The target was a surface antigen domain-containing protein from Streptomyces.

Target sequence: MTAGALAVLSVLLSVPSAEATGSAARQGNRITVYGSGLHVDSVTTARTPHRIHAQALLTLREKNGKRKRNLRGWTSADTNGDTDHTSWSINENFPNGSRLCTEWKDLSGQILPGMACMIIHR

Starting antibody Fv: VH: EVQLVESGAEVKKPGSSVKVSCKASGGSFRFHYFSWVRQAPGQGLEWMGRIHSFFGIIRYAQKFQGRVTITADESTSTAYMELSSLRSEDTAVYYCARTRDEQSHSAMGYWGQGTTVTVSS VL: QSALTQPASVSGSLGQSVTISCTGTSSDSGRLAYVSWYQQHPGKAPNLMIYDSTRASGVSNRFSGSKSGNTASLTISGLQAEDEADYYCSSITSSYKVVFGGGTKLTVL

This is the structural model for those sequences.
């Protein structure tokens, strides 16, 4: 659980001081949450394979999976190799059990499979 | 509120280098793109490149590839742009800009005041 | 020369509407994506007005952006004297680099 430089072998920079709270992946989509306890500093998401001008969405979901609200709207990505990346600053506390999920779409607007979620808990 | 404050104006000789700083405050430095955009007198905007402050992903405009180096230092919340082998046509105002959270690299929502760099013999 | 073409100038009278165009090329590197619009008054830094058809916070609803094919448009309705400025579009290439249009000077008559 070493800070940021661990995940990006070809781009080695100063390691950020914050540690990831956790990470989850589904069908090539990875969500990583940075923070502590119920506080979220930031969220990153990555997806393989790369899609030209792909966009990512960050949602807050109920425990049953129903969308409660969009935390961040469709956001452009950058690419490193075969992986698209997006990040968001959050700086917000969440109720215990909150579910943060990322989804992706391609240039045509087609939702890509693999919504990945992290649960925020004590 | 996010503020970007750039280093002061510089007068440089041809063939030298300049390094402009951009200190961010009033918001998170981490997890954002910082771009550099210049504008020569009477001319339009010209994107030079950008860096992601956490992932370190760097993109340079083709025109500046090989002469520009963009870096970021989280410990001081400062982004830097260094342009080498200066020529008179590099005389311009150099802006730093930070993207909005919802547009990782596409929309430059916060801008520094600009740094005038004059290259003359 | 810029990969994005804008008219060098446009003009309109107070209260009228004007449209500023931004046209990419048919090549992948010149194809419009994630178009943004910036306003710049003399001596000032650029100010983000529109990103991907969304108005930036604090921007009057007199400003709107649209895109059709490889042409994006900024429309300013109800022209006011303060709208007199330079306007730039930007786009993201398929290699994820930013390009600006050459800029358009708007004169309010």
């Amino acid at each position: 659980m070493t800070a940021g430089a661990l995940a990006v072998l070809s781009v080695l920079l100063s390691v950020p001081s914050a540690e990831a709270t956790g990470s989850a992946a589904r069908q090539g989509n990875r969500i990583t949450v940075y923070g502590s306890g119920l506080h979220v500093d930031s969220v990153t998401t990555a997806r393989t394979p790369h899609r030209i001008h792909a966009q990512a969405l960050l949602t807050l979901r109920e425990k049953n999976g129903k969308r409660k609200r969009n935390l961040r709207g469709w956001t452009s990505a950058d690419t490193n190799g075969d992986t698209d990346h997006t990040s968001w600053s959050i700086n917000e506390n969440f109720p215990n059990g909150s579910r943060l999920c990322t989804e992706w779409k391609d240039l045509s607007g087609q939702i890509l499979p693999g919504m990945a979620c992290m649960i925020i808990h004590r | 509120e996010v503020q970007l404050v750039e280093s002061g104006a510089e007068v440089k000789k041809p063939g030298s280098s300049v390094k402009v700083s951009c200190k961010a405050s009033g918001g998170s430095f981490r997890f954002h793109y910082f771009s550099w955009v210049r504008q020569a007198p009477g001319q339009g905007l010209e994107w030079m490149g950008r860096i992601h402050s956490f992932f370190g992903i760097i993109r340079y405009a083709q025109k500046f590839q090989g002469r520009v180096t963009i870096t970021a230092d989280e410990s001081t919340s400062t982004a830097y742009m260094e342009l080498s082998s200066l020529r008179s046509e590099d005389t311009a105002v150099y802006y730093c800009a930070r993207t909005r959270d919802e547009q990782s690299h596409s929309a430059m929502g916060y801008w520094g005041q600009g740094t005038t760099v004059t290259v003359s013999s | 020369q810029s990969a994005l073409t804008q008219p060098a100038s446009v003009s309109g009278s107070l209260g009228q509407s004007v449209t500023i165009s931004c046209t990419g090329t048919s090549s992948d590197s010149g194809r419009l994506a994630y178009v943004s619009w910036y306003q710049q008054h003399p001596g000032k830094a650029p100010n983000l007005m529109i990103y991907d058809s969304t108005r930036a916070s604090g921007v009057s609803n007199r400003f709107s952006g649209s895109k059709s094919g490889n042409t994006a448009s900024l429309t300013i309705s109800g022209l006011q004297a303060e709208d007199e400025a330079d306007y730039y579009c930007s786009s993201i290439t398929s290699s994820y680099k930013v390009v600006f249009g050459g800029g358009t000077k708007l004169t309010v008559l």

All structures and binding effects described here were computed with a model, not measured.

The first mutant, H:E102→N, was predicted to be tolerated, with no real change in binding, so the starting design remained the current lead. (H: and L: mark the antibody's heavy and light chains, each numbered sequentially; target residues have no prefix.) The glutamate, in CDR-H3, only grazed R72 and T75. Asparagine brushed these as well as S87, W88 and S89. Elsewhere, H:H105 gained hydrogen bonds to T86 and the S76 backbone while H:H52 lost its bond to S87, changes that may have offset each other.

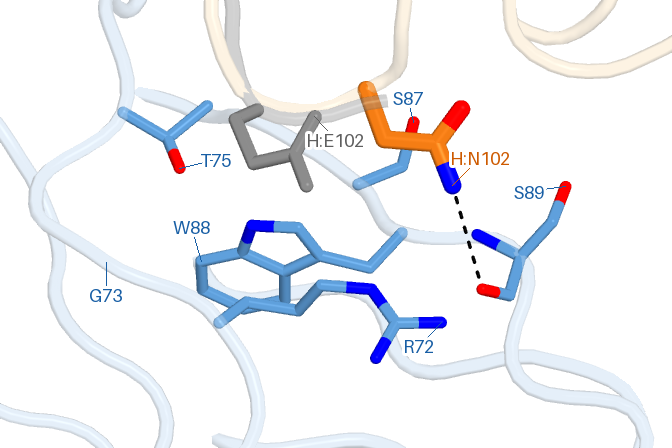
H:E102→N near R72, T75 and S87 to S89, with the old side chain in gray, the new one in orange and target residues in blue. Each close-up shows one of several predicted models, with close polar atoms joined by dashes; only those that persist from model to model count as bonds in the text.

H:R50→E, in CDR-H2, was predicted to be damaging. The arginine had formed a salt bridge with D78, and the model could not place the mutant reliably on the target. Putting a negative charge opposite an aspartate probably turned attraction into repulsion.

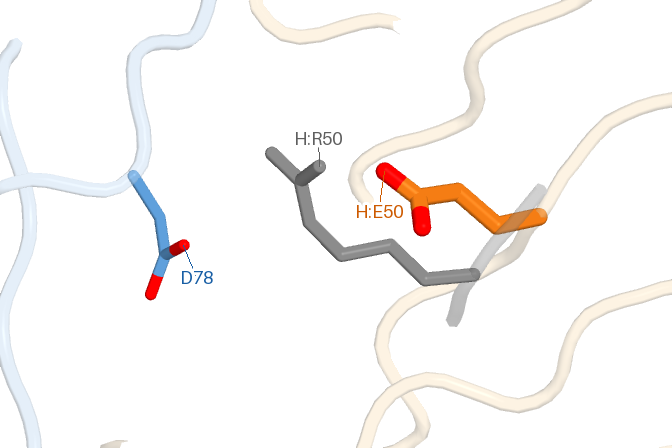
H:R50→E shown with the target's D78.

With H:E102→V, the antibody was less likely to bind, by the model. No dependable complex emerged, and the glutamate's faint contacts with R72 and T75 offered little explanation. Since asparagine had been tolerated, this loop position may favor a polar side chain over a hydrophobic one.

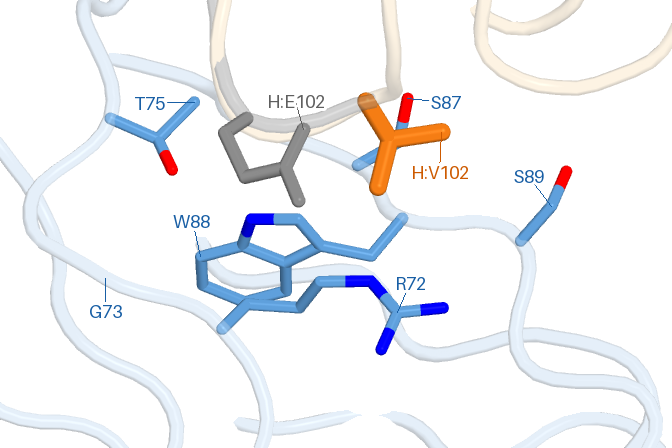
H:E102→V laid onto the earlier design's pose, near R72, T75 and S87 to S89.

The CDR-H1 substitution H:R30→Y was predicted to be damaging. Arginine had rested against A18, whereas the tyrosine mutant had no convincing bound arrangement. A rigid ring may fit here less easily than a flexible, charged chain.

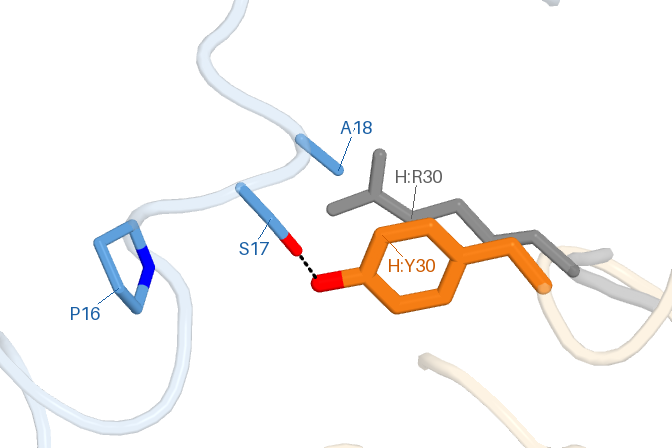
H:R30→Y beside P16, S17 and A18.

By the model, H:I57→R in CDR-H2 made binding less likely. Isoleucine had nestled against D78, N80 and H85. Arginine might seem a natural partner for D78, but the mutant's placement was uncertain, and its long side chain may have suited the space less well than a compact one.

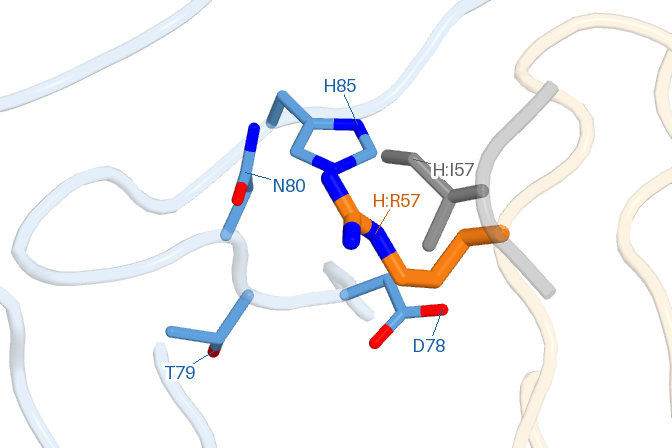
H:I57→R among D78, T79, N80 and H85.

H:H105→N, in CDR-H3, was predicted to be strongly advantageous, and this mutant became the current lead. Histidine had lain against S76 and A77 and hydrogen-bonded to the A77 backbone. Asparagine stayed against both residues without that bond, and L:Y96 lost a hydrogen bond to T79. These contacts did not explain the gain, though a smaller polar side chain may sit more comfortably against this target loop.

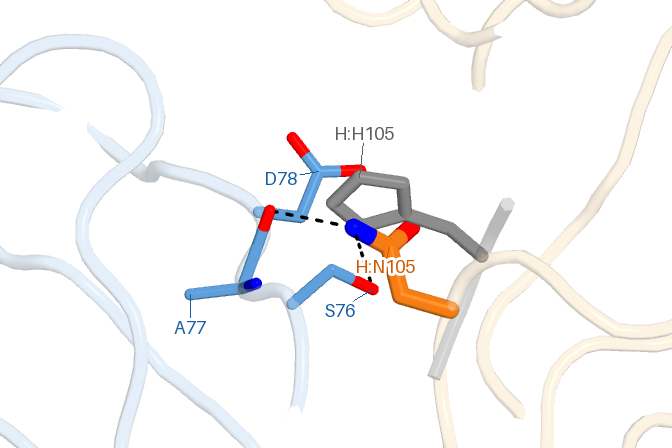
H:H105→N alongside S76, A77 and D78.

Adding L:S94→M in CDR-L3 made the antibody more likely to bind, by the model, and the substitution was carried forward. Serine had scarcely reached I52 and H53, while methionine settled against I52. Nearby, L:Y96 traded close contact with A77 for contact with H53. The longer, nonpolar side chain probably gave the hydrophobic I52 a better partner.

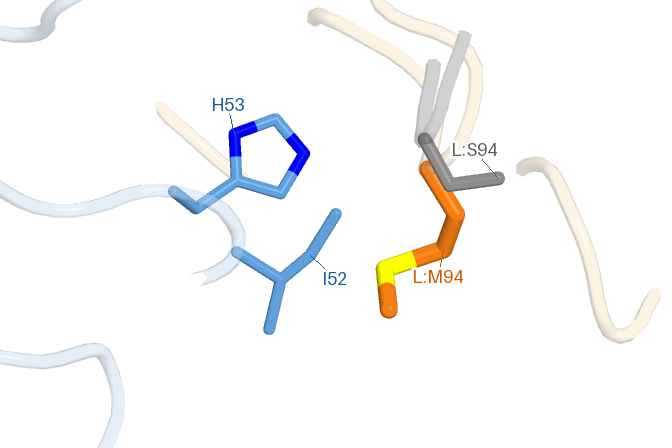
L:S94→M next to I52 and H53.

At the neighboring position, L:T93→Y was predicted to be severely damaging. The threonine's backbone had hydrogen-bonded to H53, and the mutant yielded no trustworthy complex. Tyrosine has the same backbone groups, so the trouble may have been its bulk disturbing the shape of CDR-L3.

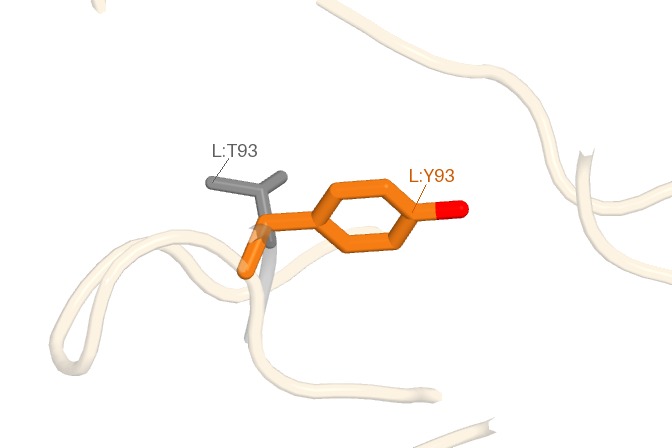
L:T93→Y, with no target residue close enough to be drawn.

H:S28→N, in CDR-H1, was predicted to be advantageous and joined H:N105 and L:M94 in the current lead. Serine had only skimmed S89, but asparagine hydrogen-bonded to D41, S42 and S89. H:F54 also came up against T44, and H:S104 against S87. An amide reaches farther than a serine hydroxyl and has separate donor and acceptor groups, which probably let it bridge these polar strand residues.

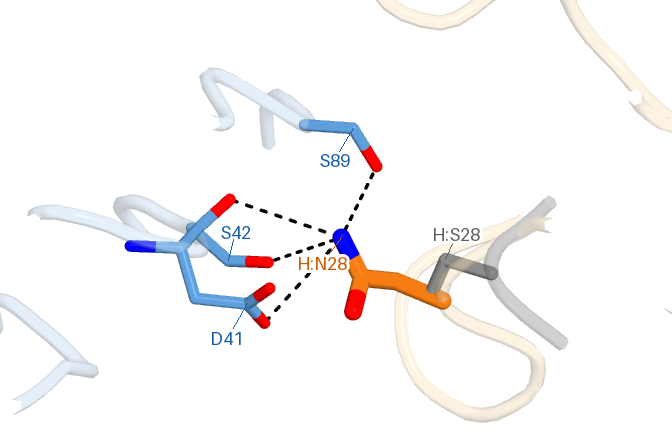
H:S28→N with D41, S42 and S89.

The H:H32→G mutant was far less likely to bind, by the model. This CDR-H1 histidine had hydrogen-bonded to S89, and glycine offered only a glancing contact with S87. The loop's other contacts shifted too: H:R30 picked up Y34 and S87, H:F31 left Y34 and S42 and met W88, and H:N28 lost its bond to S42. Besides removing a polar contact, glycine may have loosened the whole loop.

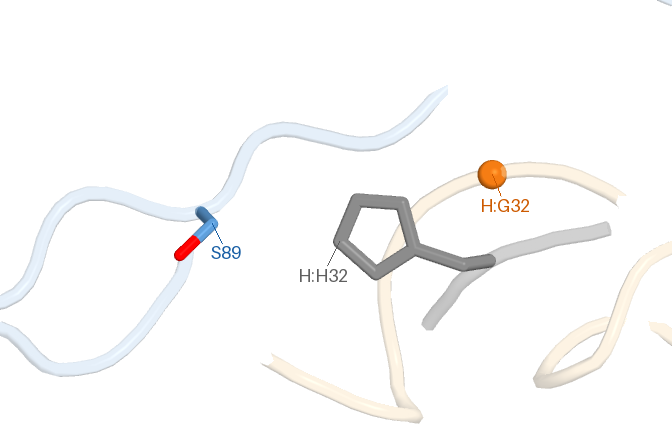
H:H32→G shown with the target's S89.

In CDR-H3, H:S104→Y was predicted to be highly damaging. Serine had sat snugly against S87, hydrogen-bonding to its side chain and backbone and to T86. Tyrosine leaned on T75 instead, while H:D101 lost its backbone bond to S89 and H:Q103 lost its hold on T75 and S76. The ring was probably too large for a site that suited a small hydroxyl.

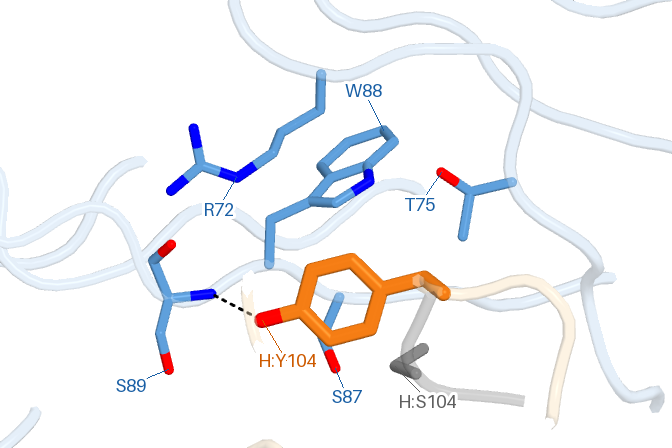
H:S104→Y, with the old binder laid onto the new pose, near R72, T75 and S87 to S89.

H:E102→W left the antibody much less likely to bind, according to the model. In the current lead, the glutamate lay against R72 and its backbone hydrogen-bonded to T75. Tryptophan kept only the R72 contact. H:N105 gained a backbone bond to S76, but the H:D101 bond to S89 and the H:Q103 contacts with T75 and S76 disappeared. Together with the valine result, this suggested that hydrophobic side chains here unsettle CDR-H3.

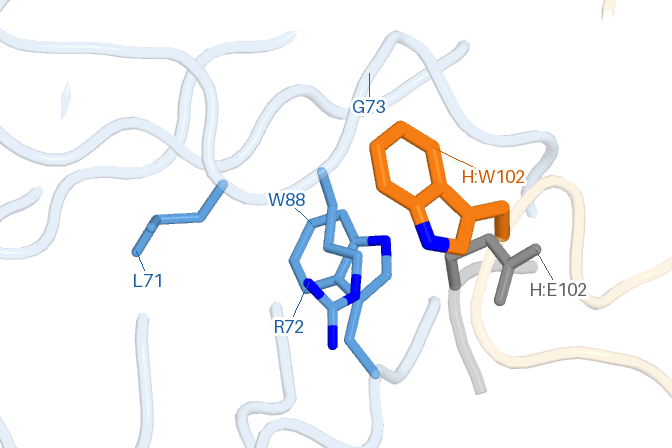
H:E102→W near L71, R72, G73 and W88.

One residue earlier in that loop, H:D101→T was predicted to be very damaging. Aspartate had pressed against S89 and paired with it backbone to backbone, whereas threonine made no lasting contact with the target. H:N28 lost its bonds to D41 and S42, and H:F31 its backbone bond to S87. New contacts from H:I57 to T79 and from H:E102 to S87 evidently did not compensate. Threonine branches close to the backbone and may have disfavored the shape needed for pairing.

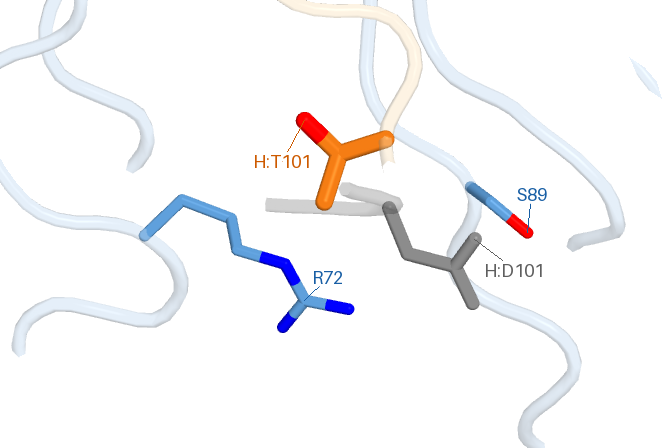
H:D101→T beside R72 and S89.

H:I57→R, now made in the lead carrying H:N28, H:N105 and L:M94, was predicted to be damaging. Isoleucine had touched D78 and N80. Arginine stayed against D78 without forming a salt bridge, hydrogen-bonded to the T79 backbone and gave up N80. H:F55 and H:S104 lost close contact with S87, and H:Q103 exchanged its bond to S76 for one to the W74 backbone. In both backgrounds, a compact fit seemed to matter more than added positive charge.

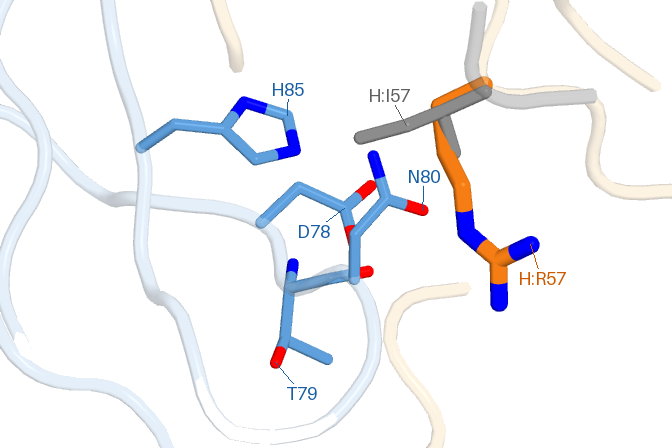
H:I57→R with D78, T79, N80 and H85 around it.

The best design combined H:S28→N, H:H105→N and L:S94→M. By the model, it was far more likely to bind than the start, and its interface was predicted with confidence.

Final antibody Fv: VH: EVQLVESGAEVKKPGSSVKVSCKASGGNFRFHYFSWVRQAPGQGLEWMGRIHSFFGIIRYAQKFQGRVTITADESTSTAYMELSSLRSEDTAVYYCARTRDEQSNSAMGYWGQGTTVTVSS VL: QSALTQPASVSGSLGQSVTISCTGTSSDSGRLAYVSWYQQHPGKAPNLMIYDSTRASGVSNRFSGSKSGNTASLTISGLQAEDEADYYCSSITMSYKVVFGGGTKLTVL

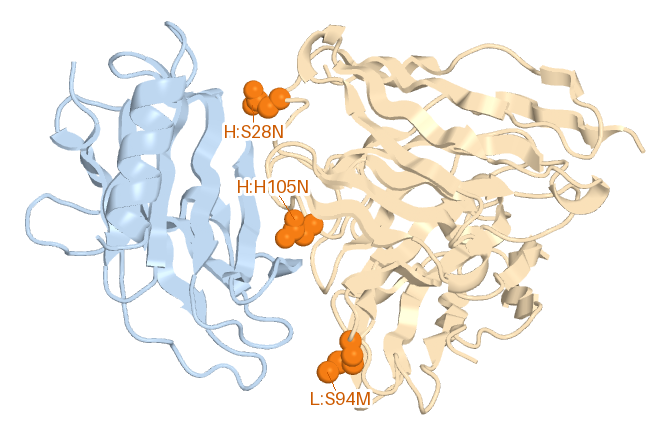
The whole final complex, with the target in pale blue, the antibody in pale orange and the side chains that differ from the start as orange spheres.

Overall, the predictions favored polar partners for the target's serine- and threonine-rich strands. H:N28 linked D41, S42 and S89, H:H32 and the H:D101 backbone held S89, and the small H:S104 bonded to T86 and S87. Asparagine was much preferred to histidine at H:105, and in the final complex it hydrogen-bonded to T86 and the backbones of S76 and H85.

Around this network, the modelled interface paired D78 with the positive charges of H:R50 and H:R59, with the compact H:I57 alongside. The aromatic H:F31, H:F54 and H:F55 covered the surface around Y34, T44 and H85, while L:Y34 and L:Y96 lay against H53, although none of these rings was varied. Beside them, I52 favored a nonpolar partner such as L:M94.

The predictions argued against a negative charge at H:50, arginine at H:57, hydrophobic side chains at H:102, and tyrosine at H:30, H:104 or L:93. They also disfavored glycine at H:32 and threonine at H:101, where a single substitution cost contacts well beyond its own position.